# Side-chain replacements in an antibody Fv against a Xanthomonadales response regulator

The target was a response regulator from a Xanthomonadales bacterium, possibly a single domain of it.

Target sequence: MTVPLLRSQAAILVVDDDPDILDLVEILVSEAGLQPHCHADGDSALAALDRGDCEPALALLDILMPVMDGHELADALRQRRPQLPILFVSGFSPRRVSISDEGGPTALLHKPFRPQQLLEQIRLLLEQV

Starting Fv, numbered sequentially along each chain: VH: QVQLVQSGAEVKKPGASVKVSCKASGYTFKFYDMHWVRQAPGQGLEWIGEFLIVFSVTNYNEKFKSKATMTVDTSTNTAYMELSSLRSEDTAVYYCASLVIVGKDYLNYYWGQGTLVTVSS VL: DIQMTQSPSSLSASVGDRVTITCSASSSVSNLYWYQQKPGKAPKLLIYDASHLQSGVPSRFSGSGSGTDYTFTISSLQPEDIATYYCQQLDNTSSTFGQGTKVEIK

Predicted structure:
């Protein structure tokens, strides 16, 4: 790869139904020099992708969301972009969360998370390209 | 500029309570965790606990669970720590601290100036 | 609770000497920080994530290690480095400081 960082900010698709988490992630992603594209639900995220409003380098998805959960959204995204890296974010749960590694890189981050944990996971996933 | 400004020194008798404040400015208060740390005279640093503000989650050092109560007021960007049932061994400087990502400094730990709490009969 | 054992508790060295401080954890840690504290002042972050030098910190300071064993080094001690140094671990629900290492000039 001869020119991996041509001034363009890598786009990060962010989907979470909690507005405070969306605002937090938007600021953290922006401060890391990346371009956040934030949506409160899966349907709006898919619509934006289908219109060409976003070409994400990574999707950051809350798992527990009403109507379309993060797993369903991940499947829909990977039908469109089979190798899209996905970082799942999960609320506190004593149960293991099943992660499909079919397709591109996949990771899980539990809430509550520290800002540096989020940025490190994003970095690790983006480096697998 | 990121600043954490703490309330002034307090002198208390054993059995009393004290509430230390920590006012934040220069960053988005609710998006970063607030820590409380104490240092008794001539002693090392002890972590009291943290408030993960956006998540409304607190984690306490077991030693301090019955001693300290941490709260926040996001409308004034102020963190509070109340110490109850004060004893002479609670005499210490109490610090607030936050790990913040701001501007070109990717990661930095900002500390308040410290609040001396003296417990004497 | 993860215990952090810092060694030595104090040391005395000459200007220009290499100084090494170690920090051992009772179980594996993922976030390790090194602080400098001068008398009457709040601690100052020098190193985060075990080995990453904070902006504005002189290059004579360094850190290394992973898992349970961590090392902090001053490659050439300067008069302004007289301070107490602390390691700190920060896990998902708690944090622990080492007991500190007081560094003095002979």
């Amino acid at each position: 790869m001869t020119v991996p960082l041509l001034r363009s900010q890598a786009a990060i698709l962010v989907v979470d139904d909690d507005p405070d988490i969306l605002d937090l992630v938007e600021i953290l992603v922006s401060e890391a020099g990346l371009q956040p594209h934030c949506h409160a639900d899966g349907d709006s995220a898919l619509a934006a992708l289908d219109r060409g409003d976003c070409e994400p380098a990574l999707a950051l998805l809350d798992i527990l969301m009403p109507v379309m959960d993060g797993h369903e959204l991940a499947d829909a995204l990977r039908q469109r972009r089979p190798q899209l890296p996905i970082l799942f974010v999960s609320g506190f749960s004593p149960r293991r969360v099943s992660i499909s590694d079919e397709g591109g890189p996949t990771a899980l981050l539990h809430k509550p998370f520290r800002p540096q944990q989020l940025l490190e996971q994003i970095r690790l996933l983006l480096e697998q390209v | 500029q990121v600043q954490l400004v703490q309330s002034g020194a307090e002198v208390k008798k054993p059995g009393a309570s004290v509430k230390v404040s920590c006012k934040a400015s220069g960053y988005t208060f609710k998006f970063y965790d607030m820590h409380w740390v104490r240092q008794a005279p001539g002693q090392g640093l002890e972590w009291i606990g943290e408030f993960l503000i956006v998540f409304s989650v607190t984690n306490y050092n077991e030693k301090f669970k019955s001693k300290a109560t941490m709260t926040v007021d996001t409308s004034t960007n102020t963190a509070y720590m109340e110490l109850s049932s004060l004893r002479s061994e609670d005499t210490a400087v109490y610090y607030c601290a936050s790990l913040v990502i701001v501007g070109k400094d990717y990661l930095n730990y900002y500390w308040g100036q410290g609040t001396l709490v003296t417990v004497s009969s | 609770d993860i215990q952090m054992t810092q060694s030595p508790s104090s040391l005395s060295a000459s200007v220009g000497d290499r100084v090494t401080i170690t920090c051992s954890a009772s179980s594996s840690v993922s976030n390790l920080y090194w602080y400098q504290q001068k008398p009457g002042k709040a601690p100052k972050l020098l190193i985060y994530d075990a080995s990453h030098l904070q902006s504005g910190v002189p290059s004579r300071f360094s850190g290394s290690g992973s898992g349970t064993d961590y090392t902090f080094t001053i490659s050439s001690l300067q008069p302004e480095d007289i301070a107490t140094y602390y390691c700190q671990q920060l896990d998902n629900t708690s944090s622990t400081f080492g007991q500190g290492t007081k560094v003095e000039i002979k």

Nothing was measured in the laboratory: all structures and effects on binding are model predictions.

## 1. Heavy-chain 55 and light-chain 92

Replacing heavy-chain Phe55 with Glu and light-chain Asn92 with Ile made binding far less likely, by the model. In the starting design, the first template, Phe55 lay against target Ile21, Lys111, Pro112 and Phe113, while Asn92 hydrogen-bonded to Arg114 and Gln117. The variant could not be placed reliably. A carboxylate probably suited that largely nonpolar patch poorly, and Ile lacks a hydrogen-bonding side chain, but the two effects were inseparable.

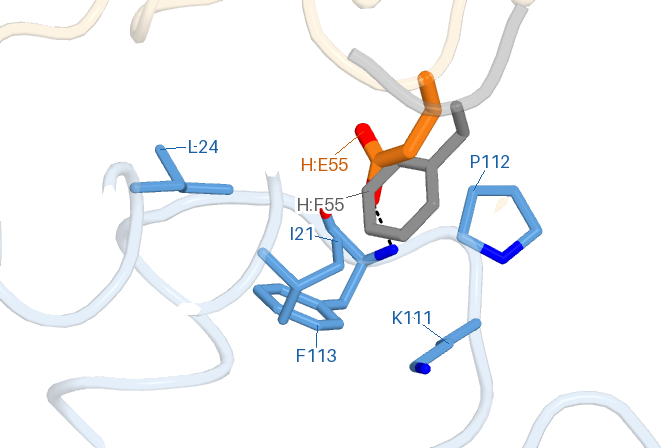
Heavy-chain Phe55 to Glu beside Ile21, Leu24 and Lys111 to Phe113, with the old side chain gray, the new one orange and target residues blue. Here and below, any dashes link polar atoms that lie close in one sampled model; a bond that most other predictions lack is treated as absent in the text.

## 2. Heavy-chain 103

Heavy-chain Gly103 to Glu left predicted affinity essentially unchanged. The glycine in CDR-H3 made a backbone hydrogen bond to target Glu31, whereas the glutamate only grazed that residue, offering it a like charge. The template was retained.

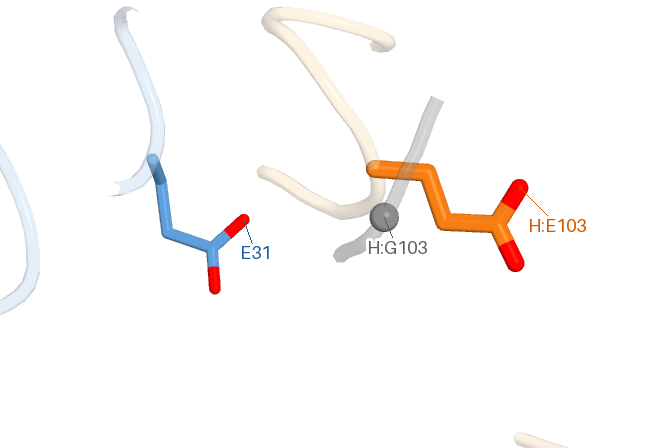
Heavy-chain Gly103 to Glu, with target Glu31.

## 3. Heavy-chain 104

With heavy-chain Lys104 changed to Pro, the modelled interface improved. The lysine had no stable contact with the target, but the proline rested against Ala32. Its ring may have helped both by adding a small nonpolar contact and by stiffening CDR-H3. This variant became the template.

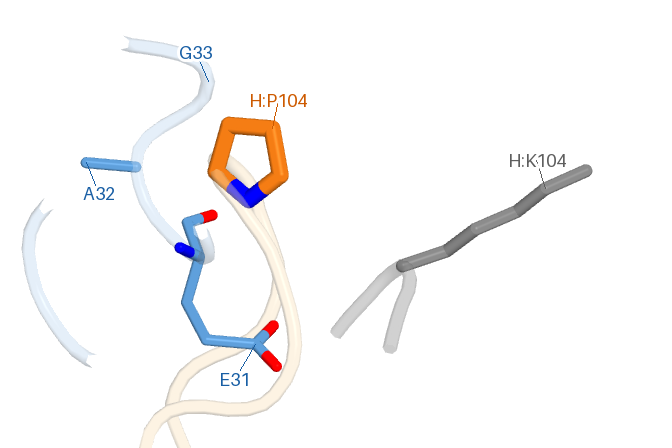
Heavy-chain Lys104 to Pro near target Glu31, Ala32 and Gly33, with the old binder superimposed on the new pose.

## 4. Heavy-chain 55 and light-chain 90

Heavy-chain Phe55 to Leu, combined with light-chain Leu90 to Val, was computed to be strongly unfavorable and was discarded. Phe55 had spanned target Ile21 and Lys111 to Phe113, and Leu90 had lain against Arg114. No dependable pose emerged. Both replacements were nonpolar but smaller, suggesting that size and shape mattered at one or both sites.

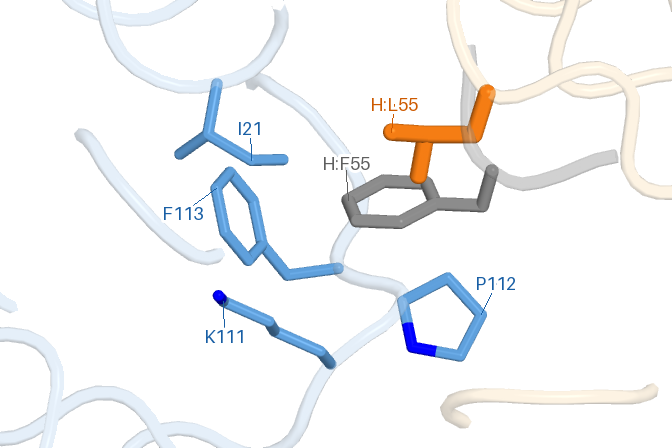
Heavy-chain Phe55 to Leu, with target Ile21, Lys111, Pro112 and Phe113.

## 5. Heavy-chain 55 and 101

The variant pairing heavy-chain Phe55 to Tyr with Ile101 to Leu came out behind in the prediction. Tyr55 kept target Ile21, Lys111 and Pro112 but exchanged packing on Phe113 for a hydrogen bond to its backbone. Leu101 held Leu119 and reached Leu28 and Glu31, while giving up Pro115. Light-chain Tyr33 gained a hydrogen bond to target Gln116, and heavy-chain Val57 lost Pro112. The new bonds apparently did not repay the lost packing, and neither replacement was kept.

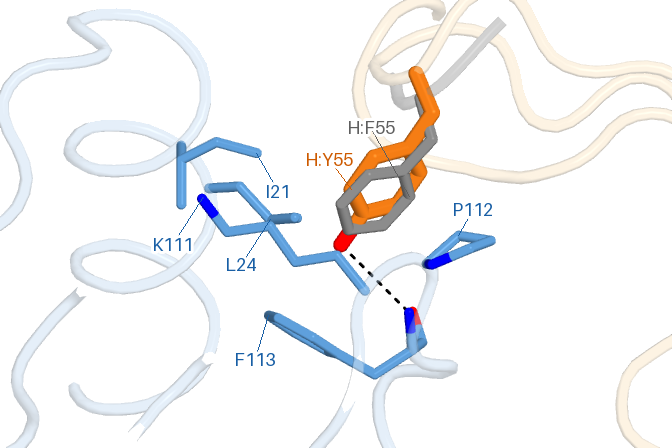
Heavy-chain Phe55 to Tyr among target Ile21, Leu24, Lys111, Pro112 and Phe113.

## 6. Heavy-chain 52

Predicted affinity decreased when heavy-chain Leu52 became Ile. The leucine in CDR-H2 sat against target Pro112, whereas its isomer merely brushed Phe113. Branching closer to the backbone probably spoiled the fit to the proline ring. Although heavy-chain Val54 and Ile101 gained target Leu24 and Leu28, respectively, the template stood.

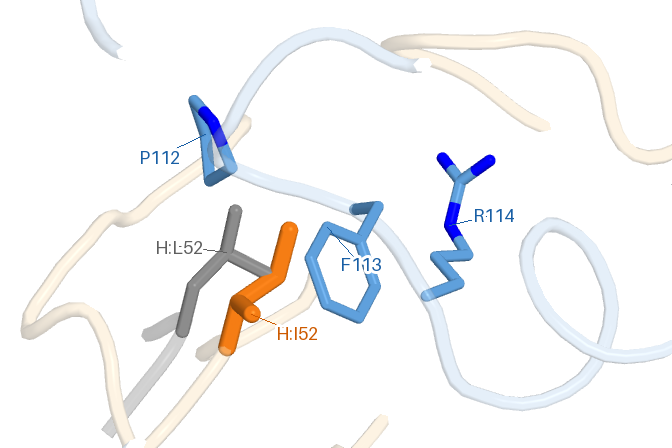
Heavy-chain Leu52 to Ile, with target Pro112, Phe113 and Arg114.

## 7. Heavy-chain 32

Heavy-chain Tyr32 to Glu was computed to be unfavorable. The CDR-H1 tyrosine covered target Leu28 and Pro115, nonpolar helix residues that the glutamate hardly reached. Light-chain Asp49 also came near the like-charged target Glu120. Lost packing and added repulsion plausibly both contributed, and Tyr32 stayed.

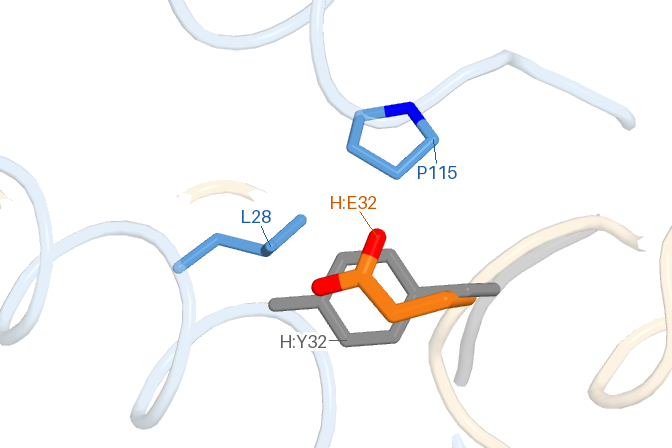
Heavy-chain Tyr32 to Glu beside target Leu28 and Pro115.

## 8. Heavy-chain 55 and 57

Changing heavy-chain Phe55 to Lys and Val57 to Trp put the variant far behind in the prediction. Both original residues had touched target Pro112, and without them the model found no convincing arrangement. Lysine put a charge where the aromatic ring had fitted, and tryptophan may have crowded the loop. Either could have been responsible, and neither was adopted.

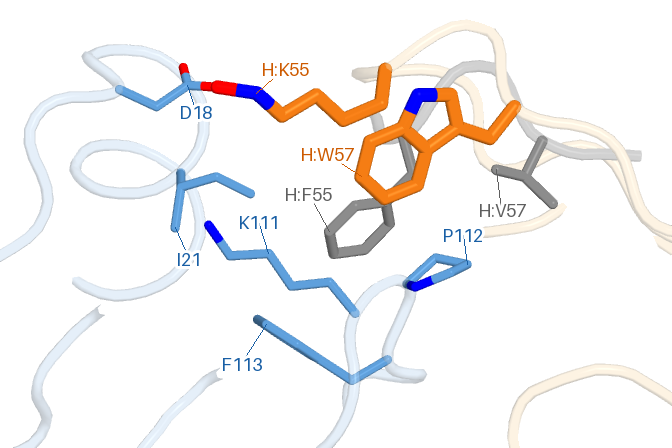
Heavy-chain Phe55 to Lys and Val57 to Trp, with target Asp18, Ile21 and Lys111 to Phe113.

## 9. Heavy-chain 101

After heavy-chain Ile101 was replaced with His, the modelled interface deteriorated. Isoleucine contacted target Pro115 and Leu119, but histidine retained only Leu119. A flat, polar ring presumably matched this aliphatic surface less well, so the template was unchanged.

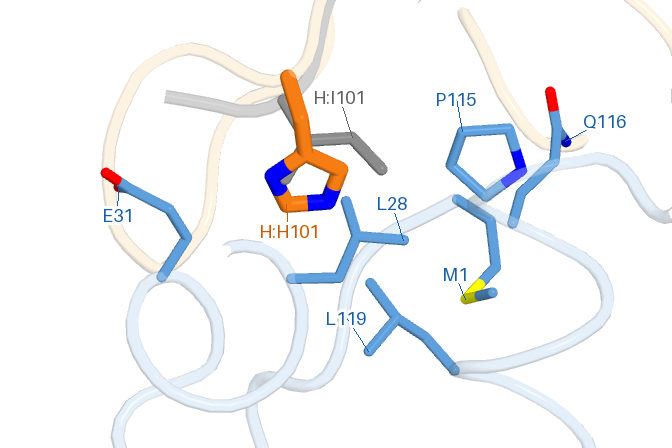
Heavy-chain Ile101 to His, with target Met1, Leu28, Glu31, Pro115, Gln116 and Leu119.

## 10. Heavy-chain 28

Heavy-chain Thr28 to Gln increased predicted affinity. Threonine had scarcely reached target Ile27, while the longer glutamine lay against it, probably through its methylene groups. Heavy-chain Val54 also picked up Leu24 on the same target helix. The variant, carrying Gln28 and Pro104, became the template.

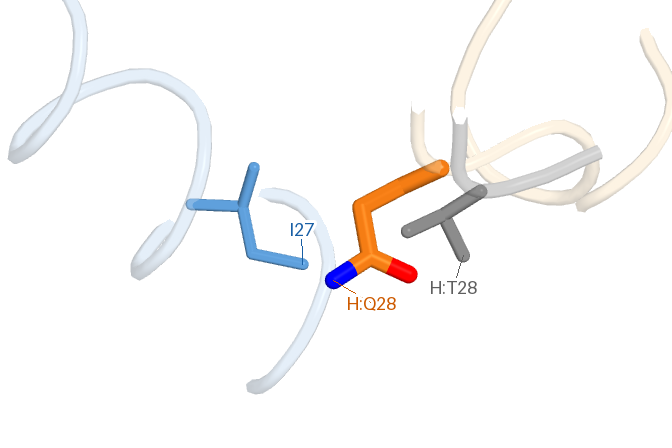
Heavy-chain Thr28 to Gln next to target Ile27.

## 11. Heavy-chain 104 and light-chain 33

A variant with heavy-chain Pro104 to Lys and light-chain Tyr33 to Trp was less likely to bind, by the model, and was dropped. Restoring lysine removed the contact with target Ala32, and heavy-chain Tyr32 lost Pro115. Trp33, like the tyrosine, only skimmed target Gln116. The result agreed with the benefit of proline in variant 3, although a cost from tryptophan could not be excluded.

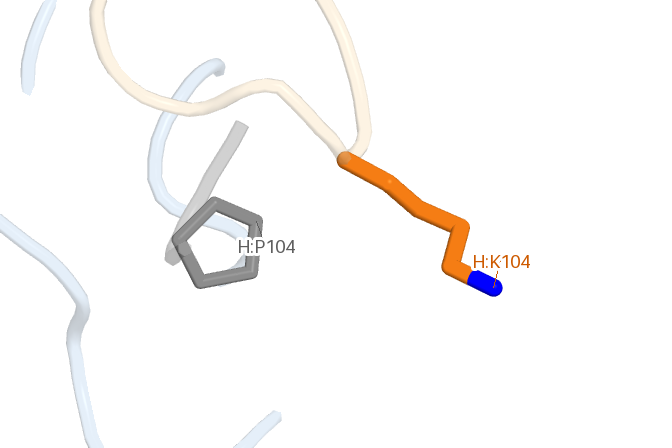
Heavy-chain Pro104 to Lys, with the old binder superimposed on the new pose and no target residue near enough to draw.

## 12. Heavy-chain 101

For heavy-chain Ile101 to Arg, predicted affinity decreased sharply. Arginine kept the isoleucine's contacts with target Glu31 and Leu119 but lost Pro115, and no salt bridge to Glu31 appeared. Heavy-chain Leu99 also lost target Gln116. Leu, His and Arg had now each given up Pro115, suggesting that isoleucine's shape suited the site, and an unpaired charge may have added to the cost here. Ile101 remained.

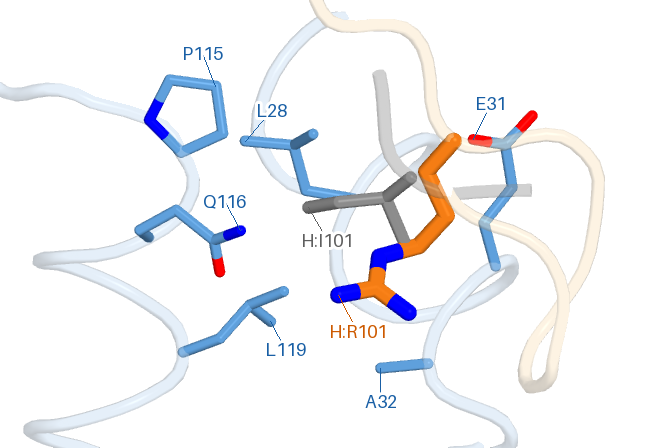
Heavy-chain Ile101 to Arg, with target Leu28, Glu31, Ala32, Pro115, Gln116 and Leu119.

## 13. Heavy-chain 107 and 108

Together, heavy-chain Leu107 to Gly and Asn108 to Leu came out ahead in the prediction. Leu107 had touched target Met1, but neither new residue made a lasting target contact, and the pose shifted. Heavy-chain Lys30 and Asp33 gained salt bridges to target Asp23 and Arg114, respectively, and Val54 reached Ile21. Meanwhile, heavy-chain Gln28 lost target Ile27, and Tyr32 lost Leu28 and Pro115. The benefit was probably indirect, perhaps through a reshaped CDR-H3, and could not be assigned to either replacement. Both entered the template.

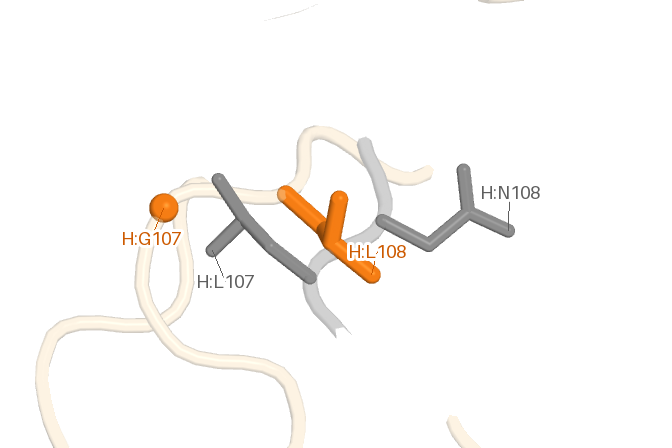
Heavy-chain Leu107 to Gly and Asn108 to Leu, with the old binder overlaid on the new pose and no target residue near enough to draw.

## 14. Heavy-chain 31

The modelled interface deteriorated severely with heavy-chain Phe31 to Leu. The phenyl ring lay across target Asp23, Leu24 and Ile27, whereas leucine kept only Asp23. Heavy-chain Lys30 lost its salt bridge to Asp23, Ile101 lost Leu24, and Val102 lost Ile27. New contacts from heavy-chain Ile101 to target Glu31 and light-chain Asn92 to Gln117 did not compensate. Phe31, which appeared to seat its neighbors on this helix, was retained.

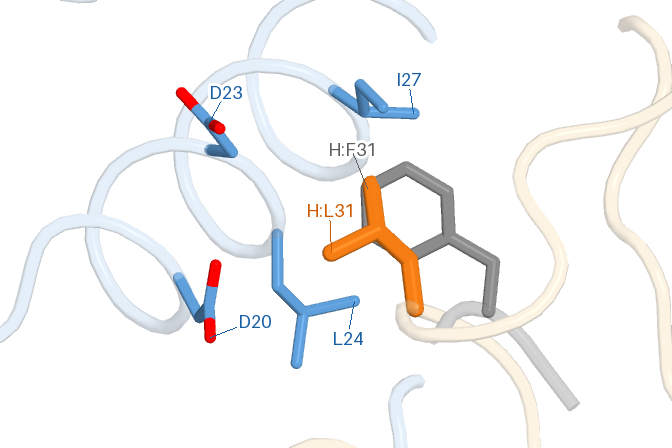
Heavy-chain Phe31 to Leu, with target Asp20, Asp23, Leu24 and Ile27.

## 15. Heavy-chain 109

Heavy-chain Tyr109 to Met made binding less likely, by the model, and was not kept. Neither residue engaged the target steadily, and the only loss was light-chain Asn92 packing against target Gln117. The contacts therefore explained little, although the tyrosine may have supported the base of CDR-H3.

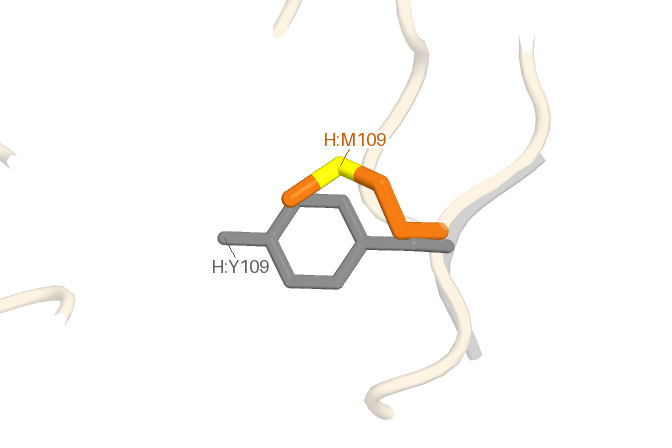
Heavy-chain Tyr109 to Met, with no target residue near enough to draw.

## 16. Heavy-chain 106 and light-chain 49

With heavy-chain Tyr106 to Gln and light-chain Asp49 to Asn, the variant came out about level in the prediction. Tyr106 had rested on target Met1 and Pro115, while glutamine made only glancing contact with Leu28, Glu31 and Pro115. Light-chain position 49 had no consistent partner in either form. The tyrosine's packing may have been dispensable, or the two effects may have cancelled. The template was retained.

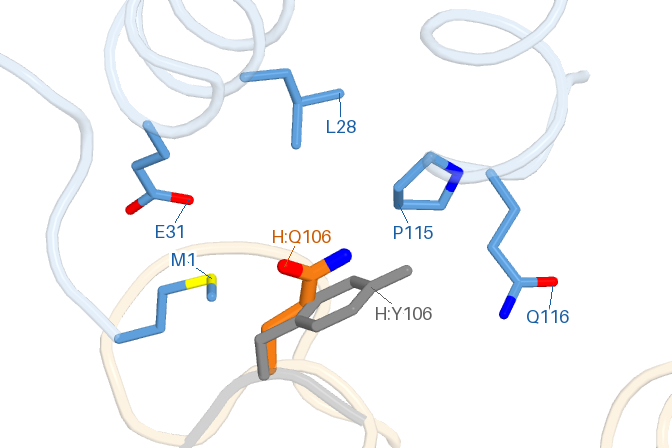
Heavy-chain Tyr106 to Gln, with target Met1, Leu28, Glu31, Pro115 and Gln116.

## Final design and target preferences

The best design was variant 13, with the heavy-chain replacements Thr28 to Gln, Lys104 to Pro, Leu107 to Gly and Asn108 to Leu. It had a confidently modelled interface and was predicted to be far more likely to bind than the starting Fv.

Final sequence: VH: QVQLVQSGAEVKKPGASVKVSCKASGYQFKFYDMHWVRQAPGQGLEWIGEFLIVFSVTNYNEKFKSKATMTVDTSTNTAYMELSSLRSEDTAVYYCASLVIVGPDYGLYYWGQGTLVTVSS VL: DIQMTQSPSSLSASVGDRVTITCSASSSVSNLYWYQQKPGKAPKLLIYDASHLQSGVPSRFSGSGSGTDYTFTISSLQPEDIATYYCQQLDNTSSTFGQGTKVEIK

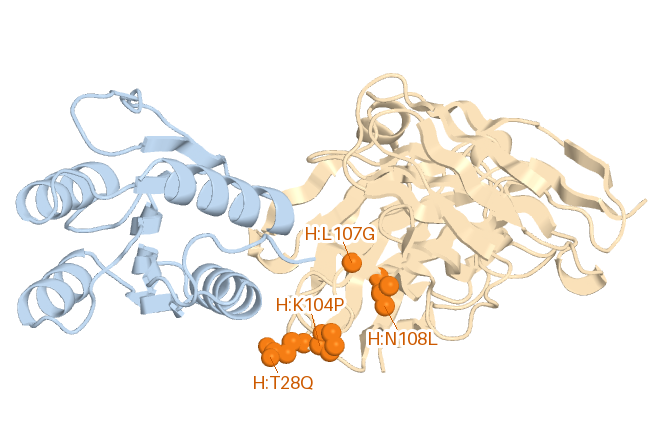
The final complex, with the target pale blue, the binder pale orange and side chains differing from the start as orange spheres.

The predictions favored close nonpolar packing on the target helix bearing Ile21, Leu24, Ile27 and Leu28, and on the Lys111 to Phe113 loop. Heavy-chain Phe31 covered the helix alongside Val54, Ile101 and Val102. Phe55 bridged helix and loop, with Leu52 and Val57 against Pro112. Every variant lacking Phe55 fell behind in the prediction, although each carried a second replacement.

Polar partners complemented this core. Heavy-chain Lys30 paired with target Asp20 and Asp23. Target Arg114 was held by heavy-chain Asp33 and Glu50, packing from light-chain Leu90, and backbone hydrogen bonds involving light-chain Asp91 and Asn92. These charge pairs were never varied directly. At the margins, the model favored heavy-chain Gln28 and Pro104, though their new contacts did not persist in the final pose, and the Gly107 and Leu108 pair.

Overall, the predictions favored aromatic rings at heavy-chain 31 and 55, leucine at 52, isoleucine at 101, and opposite charges facing target Asp20, Asp23 and Arg114. They disfavored shrinking those rings, altering the branching at 52, placing polar or charged groups against the nonpolar patches, and replacing heavy-chain Tyr109 with Met, even though it made no steady target contact.